Side-chain swaps in a minibinder against a DUF2505 protein

A lone aspartate supplied the only acidic side chain in a binding site made largely of nonpolar residues. The site belonged to the target, a DUF2505 domain-containing protein from Propionibacteriaceae, and its partner was a three-helix minibinder of 70 residues. Nothing here rests on binding measurements; every structure and effect was predicted.

Target sequence: MKLDYVHTYAATPEQVVALMRTPEFLDDVAKHAGAVAHTVDVSDEATKLGMTLKVPASLTKFVGQTMRIDQIFRFQAAGADGTVPGTVEVDVPGMPVEVNAAAQLRPEGETTRGLYSGELRVRIPLVGKKVEAQVEPFITDAFDGLERRAADWLAR

Starting binder sequence: SQEELERQAKQAAEAAIAFLEKLGPQWWTPELTQAVVDFIRRLAEDPTPKNIWWGKGLAILFALIYERNQ

Predicted complex (target, then binder):
């Protein structure tokens, strides 16, 4: 399934990349996602955010107490026009669900337009596309949440 | 143990199917529901650690979808 999201950030592309590499911001993202534990790894190549979430209480005796979501953000050097290309990968260990998106942080005066274009894949035979339609709202909520946390952080 | 793997596979499959059935026909045709049930049962019939992990993941996924749509 195709995914397309457009964010607006009240900062330059360089400042947005710096935010995405700020451990305290990533802590805030994990907290607002409801993570009971998380890991942050910022390197020259990538920012990795691992989150541990509670499973629904009705399932805990069947599947365990928690699930893991791993996210990887990568940003490259700005091009001549100041646009920063990048990628976003989301993996959910144990689920047939993955997200792979290209990112562009495009300067617009003192602001940035974040363009995210990619795919949600649900690898279930025969019904994966039907399930993708039901997973999409969770992906949309996560991208919307990221934009809201970034807006809050950048306004301070 | 093989017995423990078989037990975990059965539990994960039963949980996944239970939440799939709660989603109901407004979500799935009977044919799509049966295809998903058959896939979940095939995972449980070959109780490797990977297939058990997938069965548990599907149970979580369907429960999350169900709860969102309440």
């Amino acid at each position: 399934m195709k995914l397309d999201y457009v964010h607006t950030y009240a900062a330059t592309p360089e400042q947005v990349v710096a935010l995405m590499r700020t451990p305290e911001f990533l802590d805030d993202v994990a907290k607002h996602a409801g993570a009971v534990a998380h890991t942050v790894d910022v390197s020259d190549e990538a920012t990795k955010l691992g989150m541990t979430l509670k499973v629904p209480a009705s399932l805990t005796k069947f599947v365990g107490q928690t699930m893991r979501i791993d996210q990887i953000f990568r940003f490259q050097a700005a091009g001549a026009d100041g646009t920063v290309p990048g990628t976003v990968e989301v993996d959910v260990p144990g689920m047939p669900v993955e997200v792979n998106a290209a990112a562009q942080l495009r300067p617009e005066g003192e602001t940035t337009r974040g363009l995210y274009s990619g795919e949600l894949r649900v690898r279930i035979p025969l019904v994966g596309k039907k399930v993708e339609a039901q997973v999409e709202p969770f992906i949309t909520d996560a991208f919307d949440g990221l934009e809201r946390r970034a807006a809050d952080w950048l306004a301070r | 143990s093989q017995e423990e793997l078989e037990r975990q596979a059965k539990q994960a499959a039963e949980a996944a199917i239970a939440f799939l059935e709660k989603l109901g026909p407004q979500w799935w045709t009977p044919e799509l529901t049966q295809a998903v049930v058959d896939f979940i049962r095939r995972l449980a019939e070959d109780p490797t650690p990977k297939n058990i992990w997938w069965g548990k993941g599907l149970a979580i996924l369907f429960a999350l979808i169900y709860e969102r749509n309440q």

In the starting model, the binder's third helix lay across the site, reaching from target Pro93 and Gly94 to the aspartate, Asp141. The first helix met target Leu59 and Phe62, and the second ran beside the target's stretch from Ile124 to Lys130. Each trial made one or more swaps in the working design, meaning the best binder up to that point, and was judged against it.

Trial 1 made Phe19Ile + Leu61Phe, and predicted affinity fell sharply. Binder Phe19, in the first helix, had rested on target Leu59, and binder Leu61, in the third, on target Met95 and Val135. The variant could not be placed reliably on the target. A rigid ring may have been too bulky at position 61, but the effects of the two swaps could not be separated.

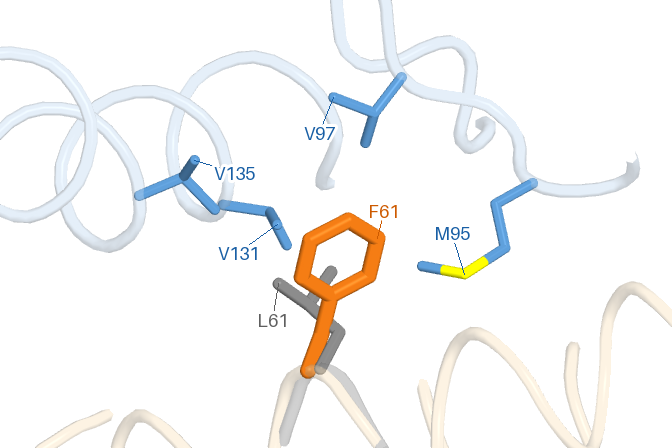
Leu61Phe is shown with the old side chain in gray, the new one in orange, and target Met95, Val97, Val131 and Val135 in blue. Only one of the repeated predictions is pictured each time, with dashes for its possible hydrogen bonds; some don't hold up in repeat predictions, and the text doesn't count them.

In trial 2, Trp53Glu scored above the starting binder and became the working design. The tryptophan, early in the third helix, had lain against target Pro93 and Gly94 and formed a hydrogen bond to the Pro93 backbone. Glutamate touched only Gly94, and binder Leu32 also parted from target Val127. The contacts therefore did not explain the gain, although a charged, readily solvated group may suit this end of the interface better than a large ring.

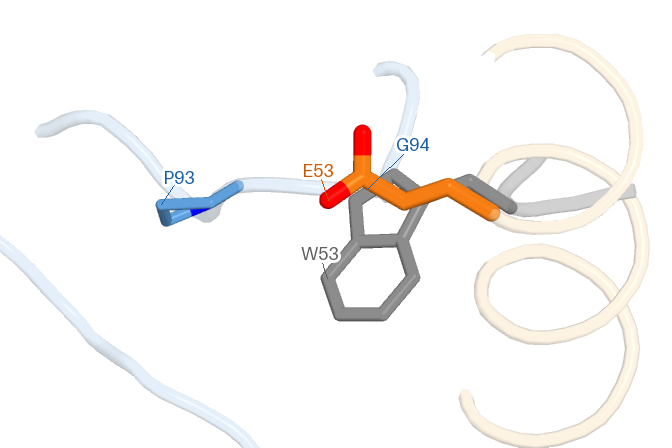
Trp53Glu is shown beside target Pro93 and Gly94.

Ala12Trp + Lys56Phe, in trial 3, was strongly disfavored by the calculation. Binder Ala12, in the first helix, had only grazed target Phe62, while binder Lys56, in the third, had leaned on target Val63. No dependable binding geometry emerged for the variant. Either new ring could have crowded the interface or disturbed the binder's own fold, and neither was kept.

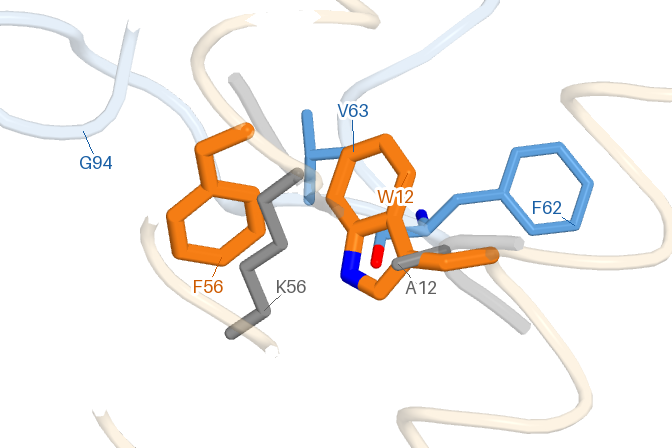
Ala12Trp + Lys56Phe is laid onto the earlier design's pose, near target Phe62, Val63 and Gly94.

Trial 4 introduced Phe39Trp and brought a predicted gain. In the working design, this second-helix phenylalanine had touched target Pro125; tryptophan covered both Pro125 and Ile124, and binder Leu61 picked up a contact with target Met95. The broader indole ring probably made a better cover for the nonpolar side chains of this target loop. The swap was carried forward.

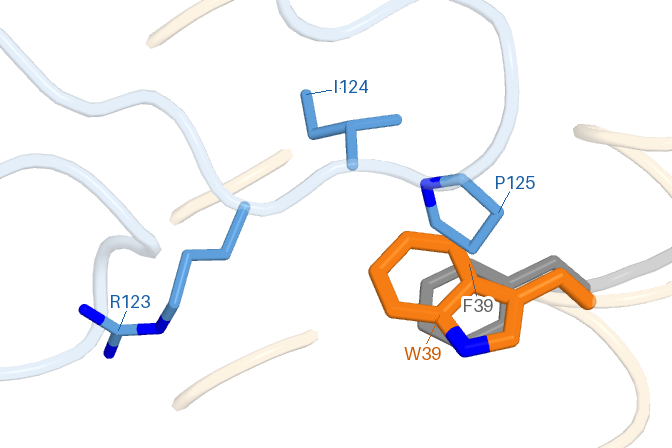
Phe39Trp appears with target Arg123, Ile124 and Pro125.

With Arg68Val in trial 5, predicted affinity fell steeply. Near the end of the binder's third helix, arginine had lain along target Pro137 and Phe138 and formed a salt bridge with Asp141. Valine retained only Phe138, and binder Leu61 lost target Met95. Arginine offers a long stalk for packing and a charged tip for pairing, and a short nonpolar branch apparently could not replace that combination.

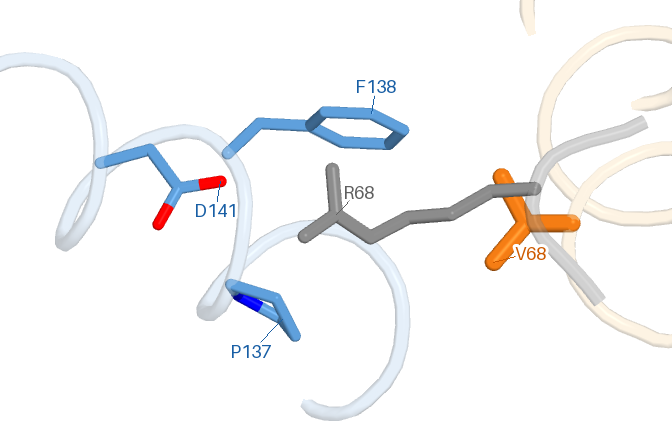
Arg68Val is shown with target Pro137, Phe138 and Asp141.

Trial 6 combined Trp28Gln + Arg68Leu and scored far below the working design. Binder Trp28, in the loop after the first helix, had nestled against target Val127, Lys130 and Val131, whereas glutamine found no lasting partner. Leucine at position 68 kept target Phe138 but gave up Pro137 and the salt bridge. Elsewhere, binder Leu61 gained target Val131, while binder Glu53 and Leu64 left target Gly94 and Pro56, respectively. Both swaps removed packing, so either could have contributed.

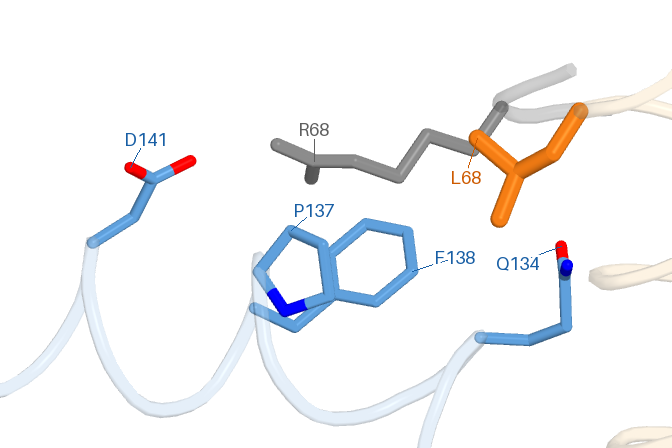
Arg68Leu is drawn among target Gln134, Pro137, Phe138 and Asp141.

Leu61Tyr + Leu64Val, in trial 7, was expected to make a much weaker binder. Of these third-helix leucines, Leu61 had met target Met95 and Val97, and Leu64 target Pro56. The model gave no trustworthy arrangement of the new complex. As in trial 1, an aromatic ring at position 61 accompanied a large loss, which suggested limited room there, but that swap was never tested alone.

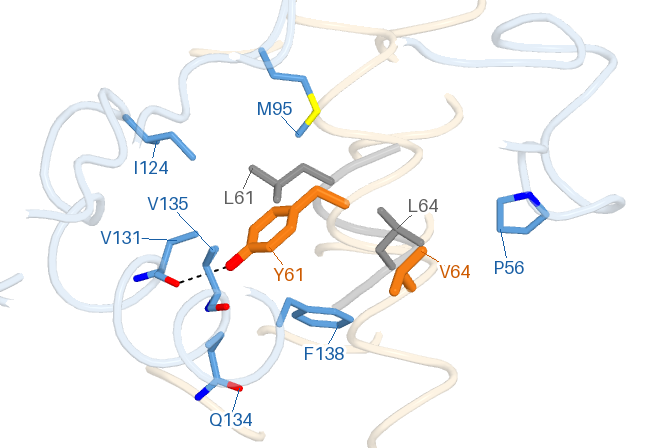
Leu61Tyr + Leu64Val is shown with target residues including Pro56, Met95, Val135 and Phe138.

Trial 8 tested Arg68Asn, with a predicted loss. Asparagine stayed against target Phe138 but reached neither Pro137 nor Asp141. Binder Trp27 gained target Lys130, while binder Trp28 lost target Val131 and binder Leu61 lost target Met95. The penalty was milder than with valine, yet polarity alone seemed a poor substitute for the length and charge of arginine.

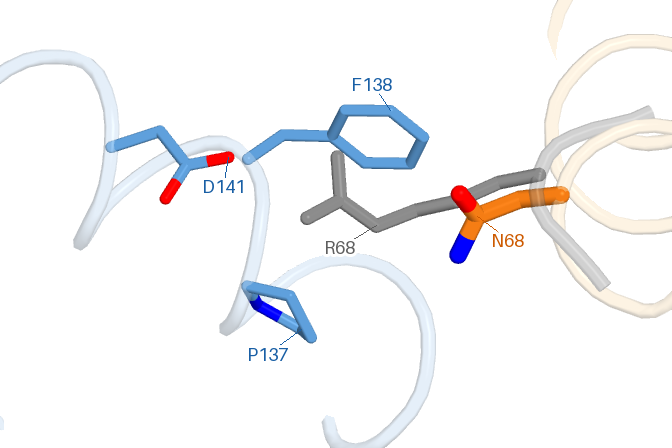
Arg68Asn appears beside target Pro137, Phe138 and Asp141.

In trial 9, Glu53Tyr scored below the working design. Tyrosine kept the glutamate's contact with target Gly94 and added Pro93, much as the original tryptophan had done. Both aromatic residues thus touched more of this target loop than glutamate did, and both fared worse. Charge or solvation may have mattered more here than coverage, and Glu53 stayed.

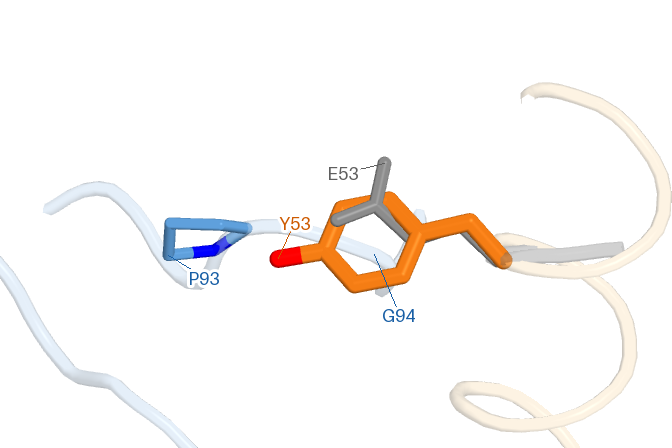
Glu53Tyr is drawn with target Pro93 and Gly94.

Trial 10 made Trp27Ile + Trp54Leu, and predicted affinity rose. Isoleucine, at the end of the binder's first helix, preserved the contact with target Gln134, and leucine, in the third, preserved that with target Pro96. The unchanged partners left the gain unexplained, though smaller aliphatic groups may have served them with less crowding. Both swaps entered the working design, and neither could be credited separately.

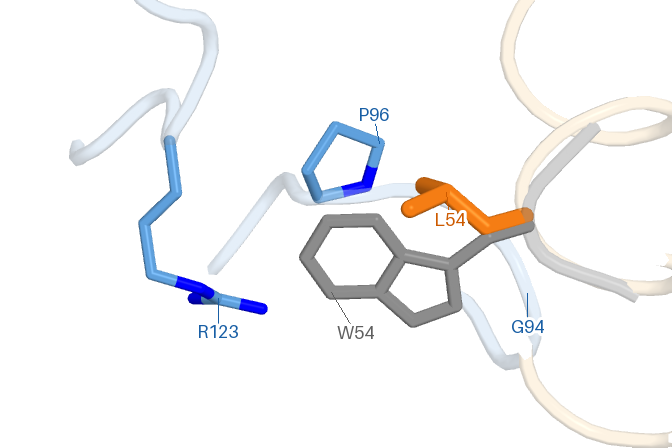
Trp54Leu is shown near target Gly94, Pro96 and Arg123.

Leu32Glu, in trial 11, left predicted affinity essentially unchanged. The second-helix leucine had touched target Leu126; glutamate instead lay against Val127 and formed a salt bridge with Lys130. An ion pair must repay the cost of drawing charges away from water, and this one may only have broken even. The working design kept leucine.

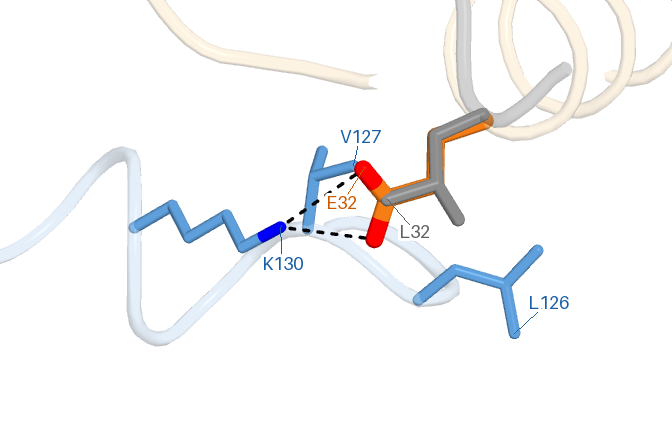
Leu32Glu appears with target Leu126, Val127 and Lys130.

Trial 12, Trp28Phe, scored about level with the working design and was not adopted. Phenylalanine reached from the binder's loop to the same target residues as tryptophan, Val127, Lys130 and Val131, and binder Leu32 gained contact with target Val127 and Lys130. The smaller ring seemed sufficient for this patch, which offered valines and the hydrocarbon part of a lysine.

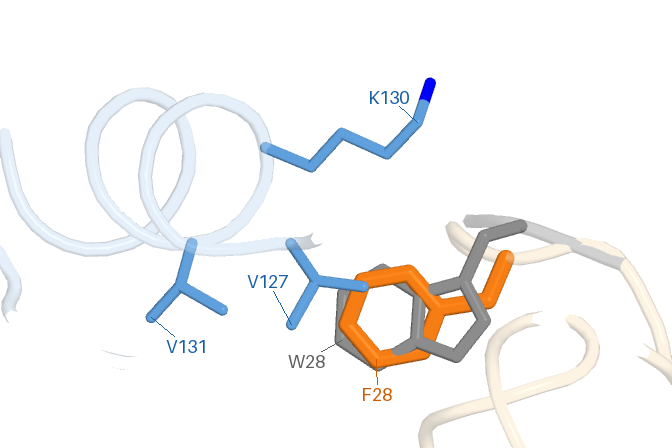
Trp28Phe is shown against target Val127, Lys130 and Val131.

For Phe19Gln, in trial 13, the calculation showed no clear preference. Glutamine rested on target Leu59 as the ring had, while binder Gln11 gained target Phe62 and binder Leu32 gained target Lys130. An aromatic group appeared unnecessary at this first-helix position, perhaps because the methylene groups of glutamine supplied enough nonpolar surface. The working design remained as it was.

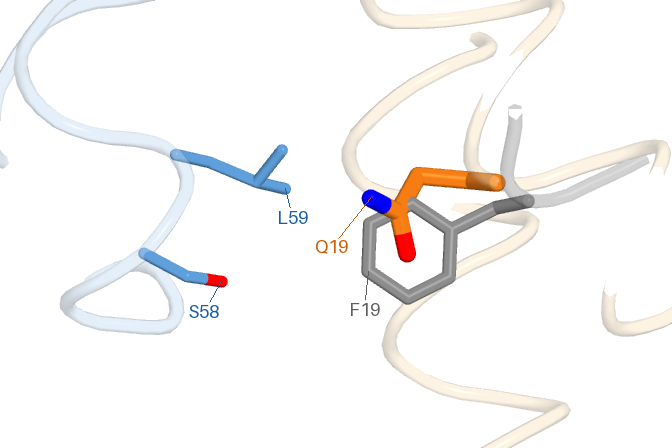
Phe19Gln is drawn beside target Ser58 and Leu59.

Trial 14 made Phe19Ala, with neither a clear predicted gain nor a loss. Alanine gave up target Leu59 and had no persistent partner, but binder Gln11 met target Phe62 and formed a hydrogen bond to the backbone of target Lys61. Either position 19 contributed little, or the new contacts made up for it. The swap was not retained.

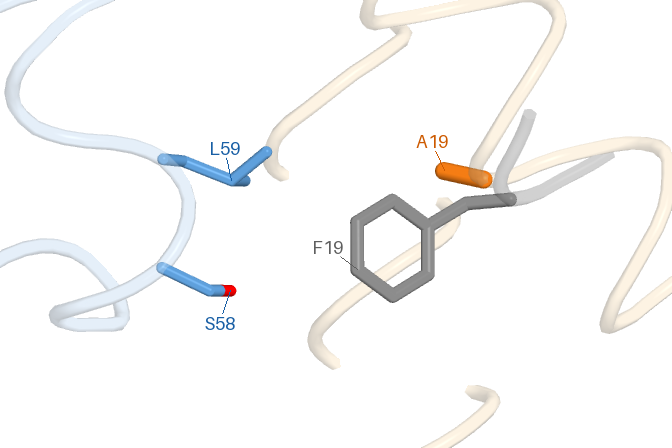
Phe19Ala is shown with target Ser58 and Leu59.

Ala63Ile + Arg68Leu produced a large predicted loss in trial 15. Binder Ala63, in the third helix, had sat against target Leu59, and binder Arg68 had engaged target Pro137, Phe138 and Asp141. The variant's placement was too uncertain for new contacts to be read. Isoleucine may have overfilled a space suited to a methyl group, but removal of the arginine could have been enough by itself.

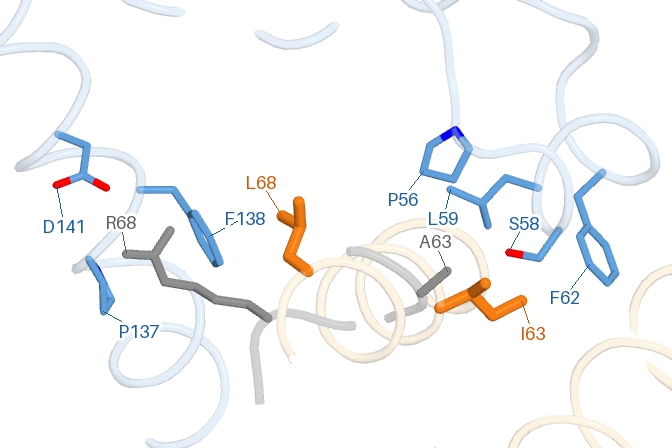
Ala63Ile + Arg68Leu appears with target residues including Leu59, Phe62, Phe138 and Asp141.

In trial 16, Ile27Thr + Ile65Leu was disfavored by the calculation. Both binder isoleucines had touched target Gln134. Threonine only brushed it, whereas leucine, in the third helix, kept it and added target Val135 and Phe138. Weaker packing at position 27 might have outweighed those additions, or leucine might have fitted less comfortably despite its wider reach.

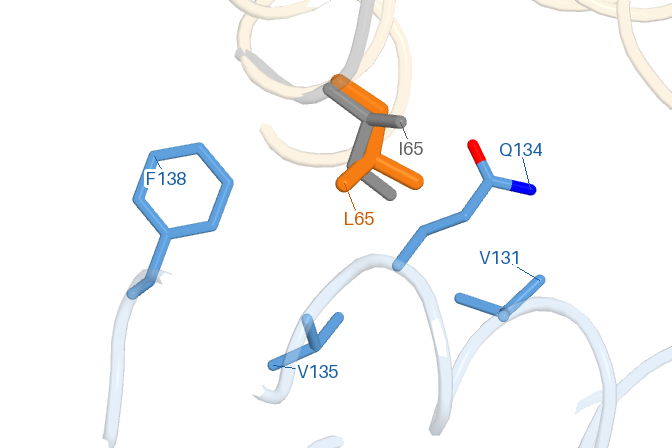
Ile65Leu is drawn among target Val131, Gln134, Val135 and Phe138.

Trial 17 applied Arg68Val to the working design that now carried Ile27 and Leu54, and predicted affinity fell. Valine again held target Phe138 without Pro137 or the Asp141 salt bridge, while binder Leu32 gained target Val127. The loss was smaller than in trial 5, but the preference for arginine held in both backgrounds.

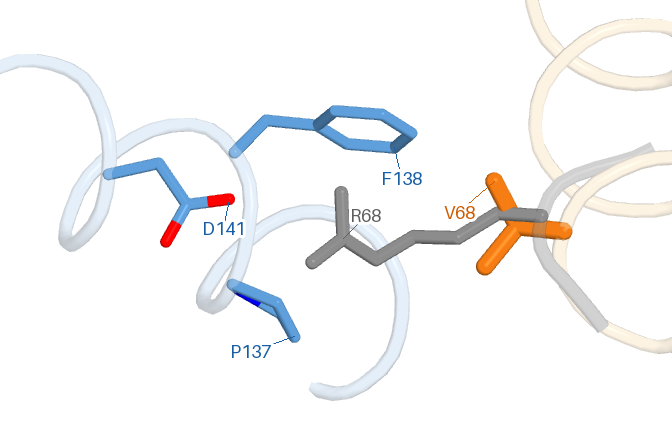
Arg68Val is shown next to target Pro137, Phe138 and Asp141.

Trial 18 combined Phe19Gln + Trp28Phe + Leu32Glu + Leu64Met, which scored above the working design and replaced it. Binder Gln19 and Phe28 kept their predecessors' partners. Binder Glu32 retained target Leu126, added Val127 and Lys130, and formed a salt bridge with that lysine. At position 64, methionine met target Phe138 where leucine had met Pro56. Binder Gln11 also engaged target Phe62 and the Lys61 backbone, and binder Val36 reached target Ile124. The first three swaps had each been neutral alone, so the gain could have come from the flexible methionine fitting against an aromatic ring, or from the swaps acting together.

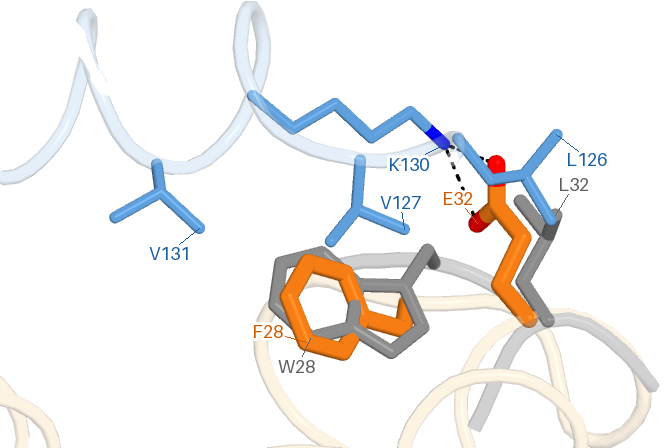
Trp28Phe + Leu32Glu is shown with target Leu126, Val127, Lys130 and Val131.

The design from trial 18 was the best of the series. It differed from the start by Phe19Gln + Trp27Ile + Trp28Phe + Leu32Glu + Phe39Trp + Trp53Glu + Trp54Leu + Leu64Met, had a confidently modelled interface, and was expected to be a much stronger binder.

Final binder sequence: SQEELERQAKQAAEAAIAQLEKLGPQIFTPEETQAVVDWIRRLAEDPTPKNIELGKGLAILFAMIYERNQ

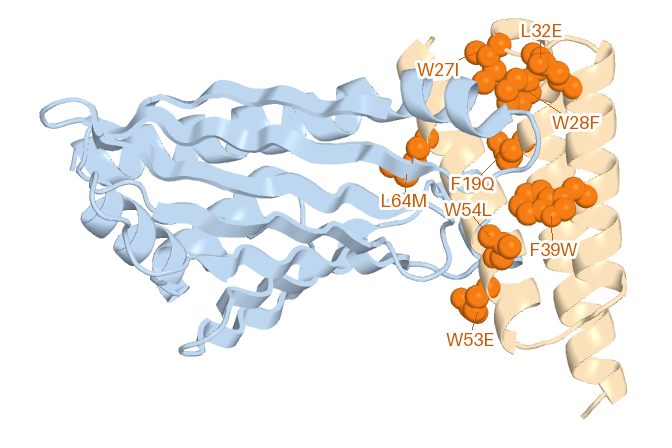
The whole final complex is shown with the target in pale blue, the binder in pale orange, and the side chains that differ from the start as orange spheres.

Taken together, the predictions favored a largely aliphatic face on the binder's third helix, with Leu54 and Leu58 on target Pro96, Ile60 and Leu61 around target Met95, Ala63 on target Leu59, and Met64 on target Phe138. Single swaps gave the clearest support to three binder residues: arginine at 68, long enough to lie along target Pro137 and Phe138 and pair with Asp141; tryptophan at 39, covering target Ile124 and Pro125; and glutamate rather than an aromatic residue at 53. Either phenylalanine or tryptophan served at binder position 28, against target Val127, Lys130 and Val131. Binder position 32 accepted leucine or a glutamate paired with target Lys130, and position 19 tolerated a small or polar residue.

The predictions weighed most consistently against short, uncharged replacements for binder Arg68. With less certainty, because the swaps came in pairs, they favored aliphatic residues over tryptophan at binder positions 27 and 54, and disfavored aromatic rings at 61, added bulk at 12, 56 or 63, and glutamine at 28.